Client: This site on a DUF7674 domain-containing protein from Sphingobacteriaceae mixes oily and charged side chains, and covering one kind risks stripping water from the other.

The target is: METKVIKTIREWLPQVIHEQICDDYTALQSLAGYFLQHIHGDEDQQAMAIEAAQIVNILYLNGKLHDKNAIENEFLSIIANEETPKSLKKHLAFFPKELRQVYLKTIIEN

My starting minibinder is: SEYLSEEAGLLVIAALKANAAGRYRELGRIASTLEEEEVDFLEERLLLLAGDPPRERRRVKRIMREALRRRGYI

Predicted starting complex, target first:
């Protein structure tokens, strides 16, 4: 049976869910890579990164503790590790408000 | 502008960490080295981290105001 995380990502961004992806951790890692791929692109590609962040925000707000921890560890932490001080202001604006708070905590804890 | 300078970005991160650790003198010292726009950015981020509690929000606002005053912005 497909998890809610995988089902939601597949419904909105099917290209993120490759055939080998069968658990939430791998799905969220793939989505983080998709975000990072598009955030450096043109305006249309950046809109795709924003969409990915909006999907994650929905999953975070509606998720149980497991879902919140998975998103923090497999999505936000991956992005935070690639963040530079120079780009922080711009990239933080790509996140919905609720995720911005969680993301800032992630940056502080690194 | 959409970007911070490398130096400003490092200082903002250091200020965020100082606040999380309760090192408010250090927070104020770092904020006093920033340009006005950078202090405004830092304040917005600190208020996001503080959430709703008015005591924490007032502390953040007081420290940022003092930093702006020391730089002559207010």
């Amino acid at each position: 049976m497909e998890t809610k995380v995988i089902k939601t990502i597949r419904e909105w961004l099917p290209q993120v869910i490759h055939e080998q992806i069968c658990d939430d951790y791998t799905a969220l890692q793939s989505l983080a890579g998709y975000f990072l791929q598009h955030i450096h692109g043109d305006e249309d590609q950046q809109a795709m990164a924003i969409e990915a962040a909006q999907i994650v925000n929905i999953l975070y707000l509606n998720g149980k503790l497991h879902d919140k921890n998975a998103i923090e560890n497999e999505f936000l932490s991956i992005i935070a590790n690639e963040e530079t001080p120079k780009s922080l202001k711009k990239h933080l604006a790509f996140f919905p408000k609720e995720l911005r708070q969680v993301y800032l905590k992630t940056i502080i804890e690194n | 502008s959409e970007y911070l300078s490398e130096e400003a970005g490092l200082l903002v991160i250091a200020a965020l960490k100082a606040n999380a650790a309760g090192r408010y003198r250090e927070l104020g010292r770092i904020a006093s080295t920033l340009e006005e726009e950078e202090v405004d950015f830092l304040e917005e981020r600190l208020l996001l981290l503080a959430g709703d509690p008015p005591r924490e929000r007032r502390r953040v606002k007081r420290i940022m105001r003092e930093a702006l005053r020391r730089r002559g912005y207010i």

Consultant: Every structure and outcome here is computed, not measured. Mutations are in the binder, and each variant faces the incumbent, the best design so far.

Client: I need something at least as good as the start. Does S1N+G9L+L48I clear that bar?

Consultant: No, it is predicted to fall short. The mutations span the opening loop and helices 1 and 3, but neither design docks reliably, so contacts cannot say why.

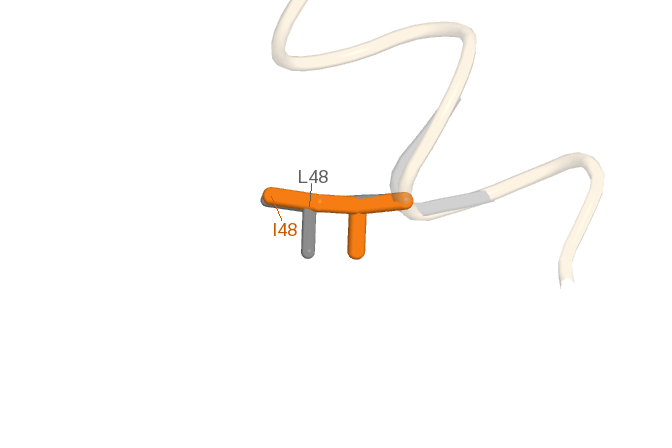
L48I, with the old binder overlaid on the new pose, has the old side chain gray and the new orange; target residues, otherwise blue, are too distant to draw. Each close-up shows one of several predicted models, with close polar atoms joined by dashes; the text counts only contacts that most of the models share.

Client: Does L10E+L16A+L48V favour binding or disfavour it?

Consultant: It disfavours predicted binding. Three helical leucines become charged or smaller, again without a trustworthy placement to interpret.

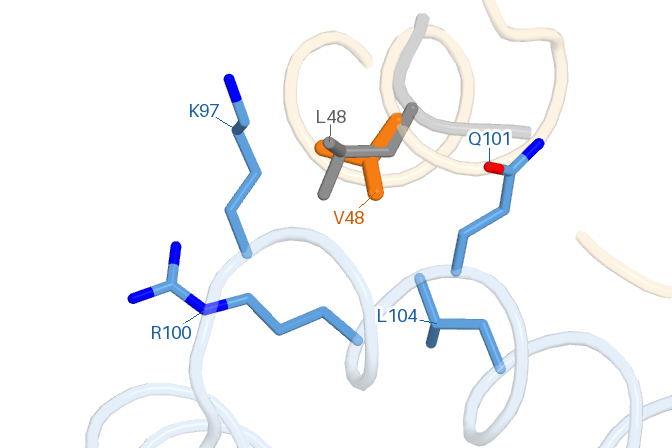
L48V is shown with target K97, R100, Q101 and L104.

Client: How would L4A+I13T+K17F change engagement with the target?

Consultant: It weakens modelled engagement. The loop loses bulk and helix 1 has its polarity rearranged, but docking remains too uncertain for an explanation.

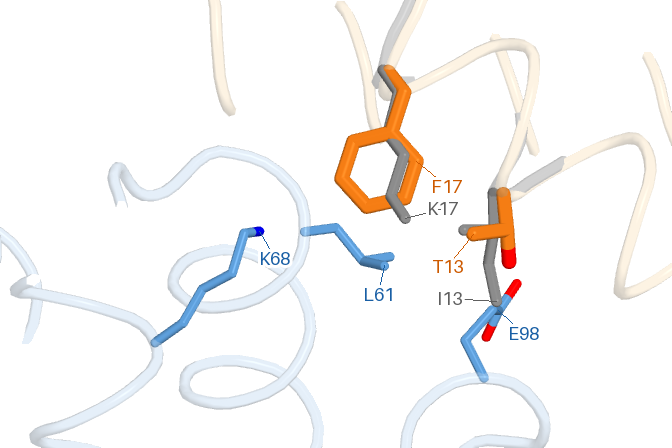
K17F and I13T appear with target L61, K68 and E98, the old binder overlaid on the new pose.

Client: Say whether L10R+L48E hurts or helps.

Consultant: It helps predicted binding greatly and becomes the incumbent. A defined interface appears: binder R10 rests on target P85, while binder E48 forms a salt bridge with target R100 and a backbone hydrogen bond to Q101. An acid plausibly suits that arginine better than leucine does, though neither mutation is tested alone.

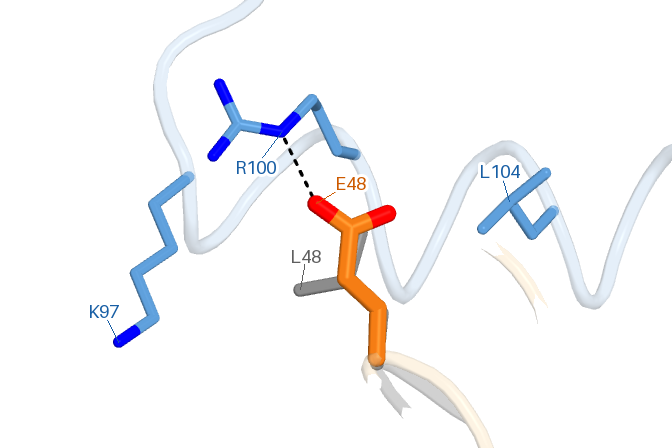
L48E is shown with target K97, R100 and L104.

Client: Is E2H+Y3L+L49Y an upgrade?

Consultant: No, a large predicted downgrade. The binder's loop loses its salt bridge and backbone bond with target K90 and its hydrogen bond to target H40. Binder residue 49 also shifts from target L104 to K105.

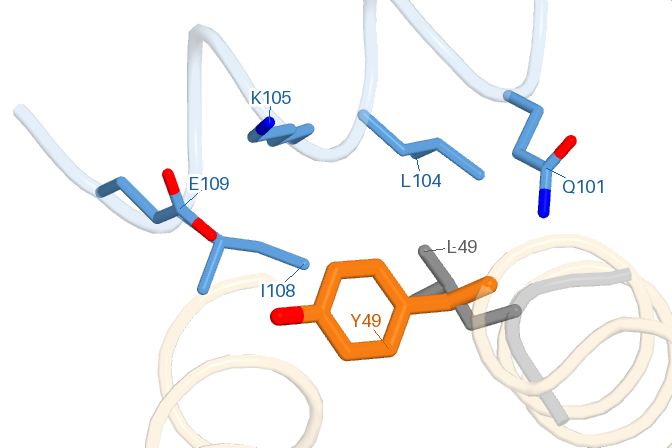
L49Y is shown with target L104, K105 and I108.

Client: Which direction does binding move with L4V+E6K?

Consultant: Sharply downward, in the prediction. Incumbent L4 bonds to target K86 through the backbone and lies against K89; the variant has no dependable placement. Lysine may be repelled by this lysine-rich target loop.

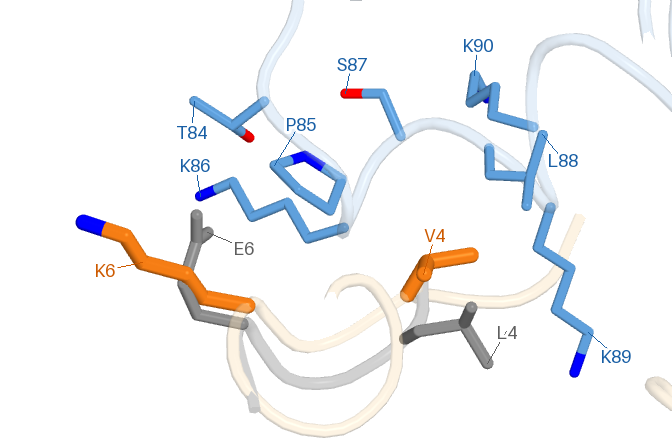
L4V+E6K is overlaid on the earlier pose beside target T84 through K90.

Client: Does Y3W+A20L at least match the incumbent?

Consultant: No, it is expected to fall short. Binder L20 retains the contact with target I108, but W3, lacking tyrosine's hydroxyl, no longer bonds to or touches target H40.

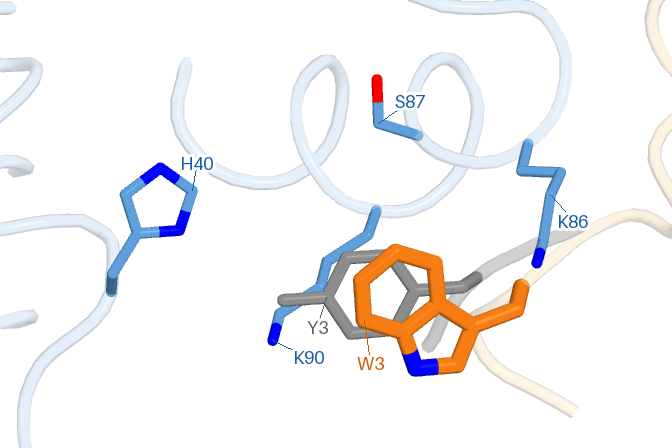
Y3W is shown with target H40, K86, S87 and K90.

Client: Does Y3E+V12I+L16M favour binding?

Consultant: The prediction disfavours it. Binder M16 adds contact with target L104, but E3 merely grazes K86, and binder F41 leaves target L88 and L92. An acid near lysines apparently need not make up for a ring's packing.

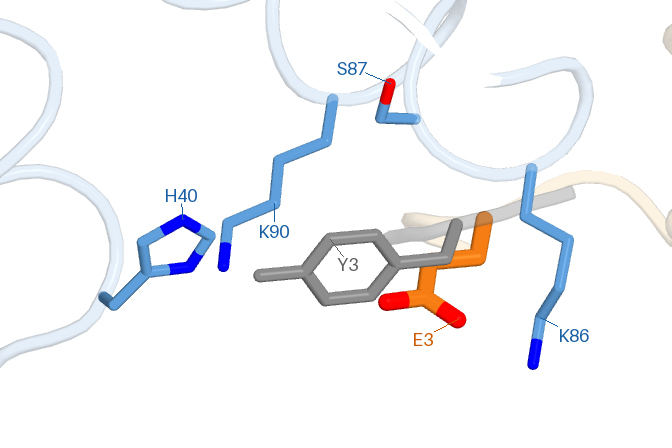
Y3E is shown with target H40, K86, S87 and K90.

Client: What would R10P+F41M do to engagement?

Consultant: Weaken it severely in the model, leaving no credible docking. Incumbent R10 touches target P85, and F41 covers target L88, K89 and L92. Proline may distort helix 1, and flexible methionine may replace the ring poorly.

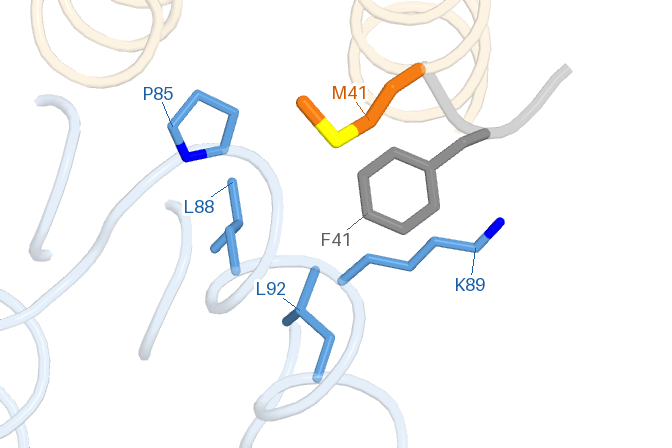
F41M is shown with target P85, L88, K89 and L92.

Client: Does E2D+V12I+R45V hurt or help?

Consultant: It helps predicted binding, and all three join the incumbent. The shorter binder D2 keeps both bonds to target K90 and adds packing there; I12 still only brushes target L88. Binder V45 gives up target L92 but keeps L104 and removes a positive charge beside R100. Relieved repulsion is plausible, though not isolated.

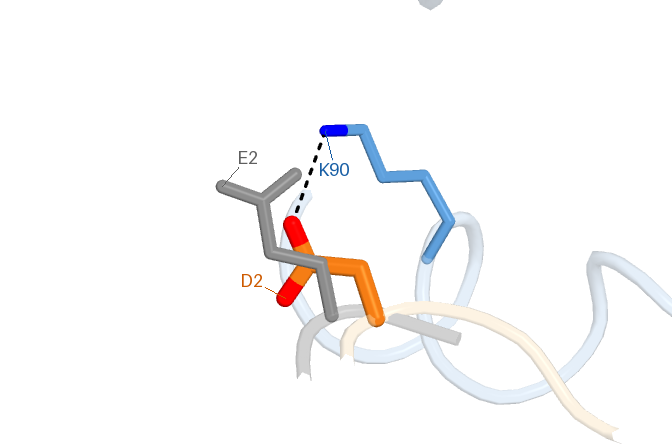
E2D is shown with target K90.

Client: Is R10H+K17F+F41W an upgrade on that?

Consultant: No, a steep computed downgrade. Binder H10 settles onto target P85 and W41 keeps phenylalanine's partners. However, binder F17 cannot supply lysine's hydrogen bond to the target's N110 backbone, and I13 loses target I107.

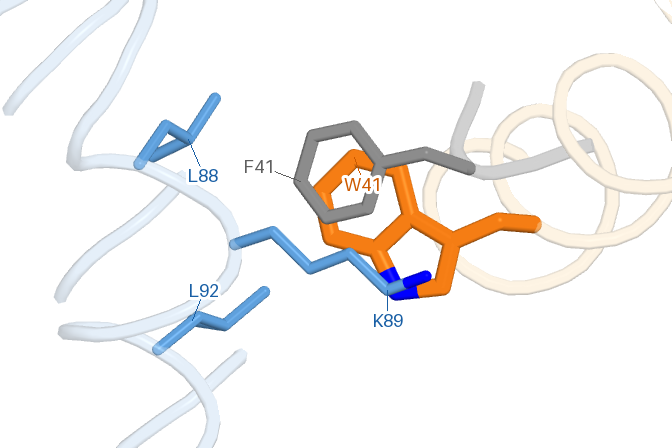
F41W is shown with target L88, K89 and L92.

Client: Which way does K17M+E48N move binding?

Consultant: Far downward, as modelled. The bond to target N110 disappears, and short, neutral binder N48 scarcely reaches target R100 or Q101. Binder E44 picks up a salt bridge to R100, apparently without compensating.

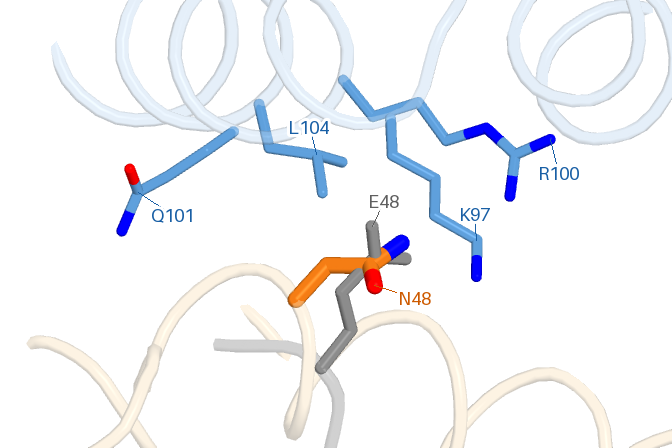
E48N is shown with target K97, R100, Q101 and L104.

Client: Is D2Q+I12M+L49F at least as good as the incumbent?

Consultant: No, its predicted binding falls far short. Binder F49 spreads onto target K105 and I108, while M12 stays peripheral. Neutral Q2 hydrogen-bonds to target K90 but forfeits the salt bridge, and binder F41 loses target L88.

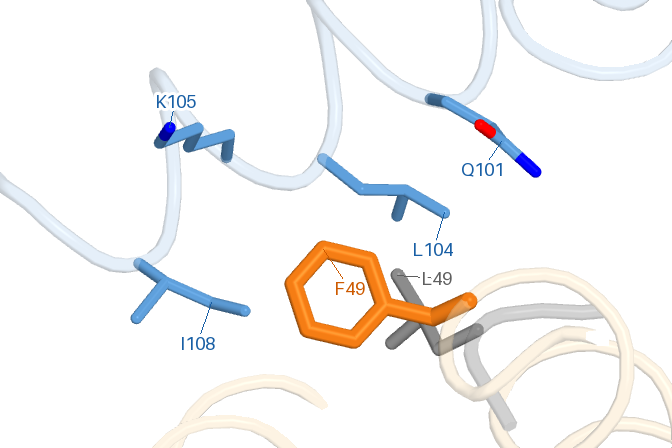
L49F is shown with target Q101, L104, K105 and I108.

Client: Is Y3E+I12K+E48Q favourable or unfavourable?

Consultant: Strongly unfavourable in the prediction, with no reliable pose. Removing both the ring against target H40 and the charge paired with target R100 may loosen separate anchors at once.

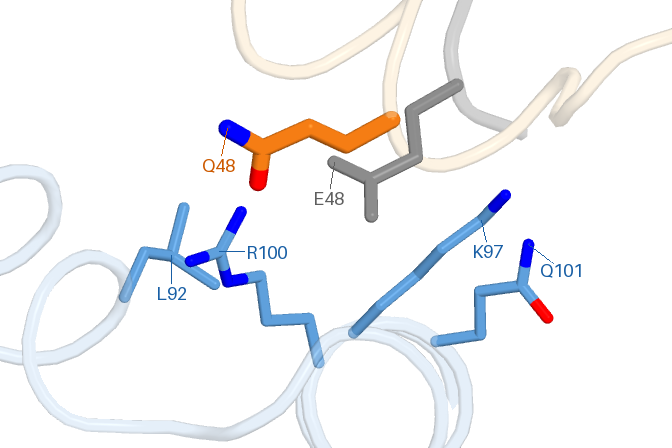
E48Q is shown with target L92, K97, R100 and Q101.

Client: How would Y3Q+L4M alter engagement?

Consultant: It is expected to weaken it. Binder Q3 trades tyrosine's contacts for a hydrogen bond to target S87. M4 keeps the backbone bond to target K86 but slips off K89, and binder D2 loses its salt bridge.

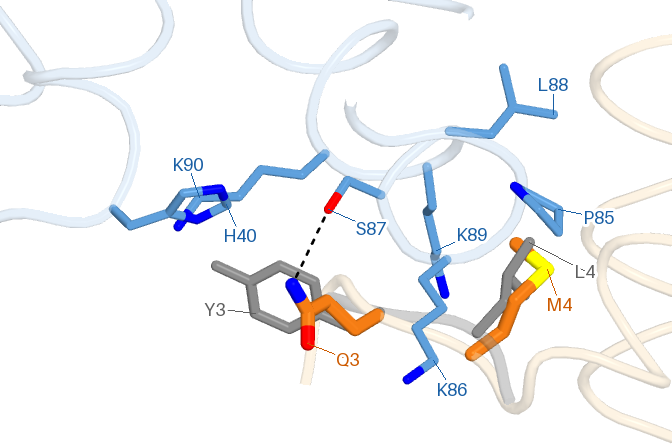
Y3Q+L4M is shown with target H40 and P85 through K90.

Client: Tell me whether K17F+E48Y helps or hurts.

Consultant: It hurts predicted binding. Binder Y48 lies against target K97 and R100, hydrogen-bonding to the latter, but offers no charge. Although binder E44 now pairs with R100, the bond to target N110 and several loop contacts vanish.

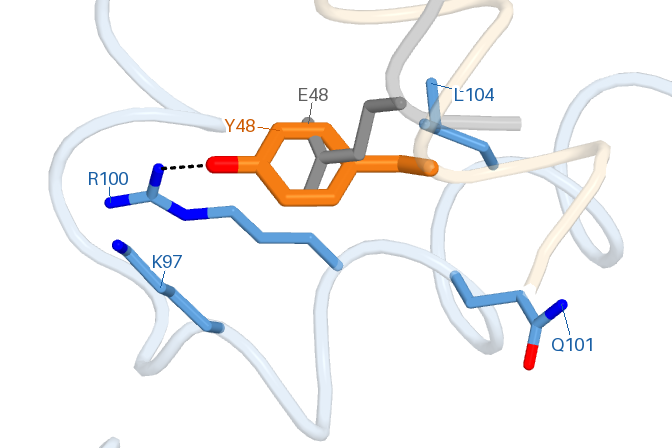
E48Y is shown with target K97, R100, Q101 and L104.

Client: Would D2Q+Y3S be an upgrade?

Consultant: No, a modelled downgrade. The binder's bonds to target K90 and H40 give way to glancing contacts, which suggests this loop relies on its acid, its ring or both.

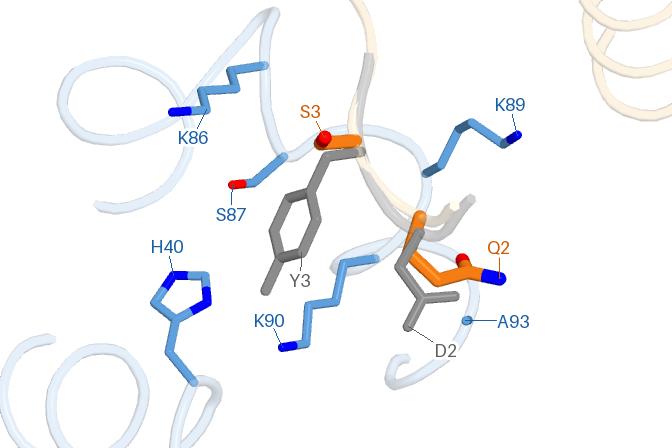
D2Q+Y3S is shown with target H40, K86, S87, K89 and K90.

Client: Where does binding go with L4W+L16I+L49H?

Consultant: Steeply downward, by prediction. Binder W4 and I16 keep their partners, but H49 leaves target L104 for I108, and binder E48 loses its bond to target Q101. Polar histidine may suit that oily spot less than leucine.

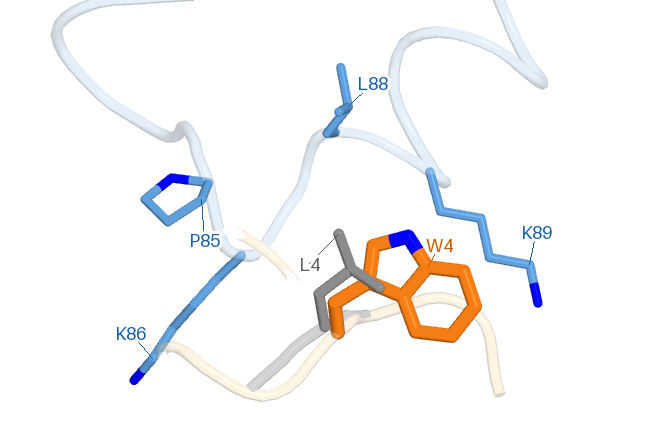
L4W is shown with target P85, K86, L88 and K89.

Client: Which design is best overall?

Consultant: The one carrying E2D+L10R+V12I+R45V+L48E, which has a confidently modelled interface and is predicted to bind far better than the start: SDYLSEEAGRLIIAALKANAAGRYRELGRIASTLEEEEVDFLEEVLLELAGDPPRERRRVKRIMREALRRRGYI

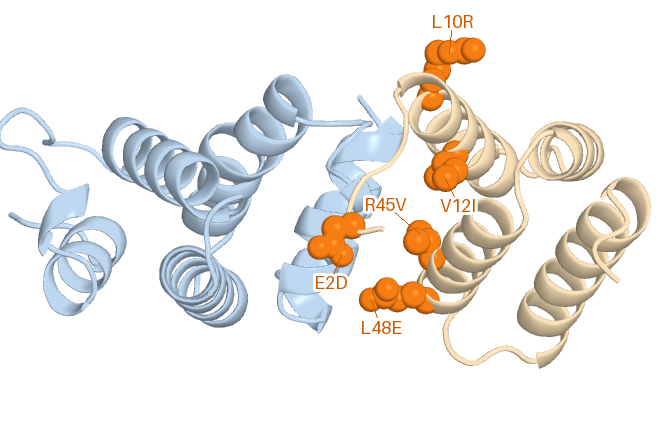
The whole complex shows the target pale blue, the binder pale orange and side chains changed from the start as orange spheres.

Client: What does this target want from a binder?

Consultant: The predictions favour acids facing its positive residues: binder D2 at target K90, E37 at K89 and E48 at R100. They also favour hydrophobic cover, with binder F41 on target L88 and L92, V45 and L49 on L104, I13 on P85 and I107, and L16 on I108. Hydrogen bonds complete the fit, from binder Y3 to target H40, from binder K17 to the target's N110 backbone, and between the two proteins' loop backbones.

They argue against neutralising binder positions 2 or 48, replacing Y3, L4, K17 or F41, putting rings at 49, or placing positive charge beside the target's own. Every variant combines mutations, so these single-position preferences remain inferences.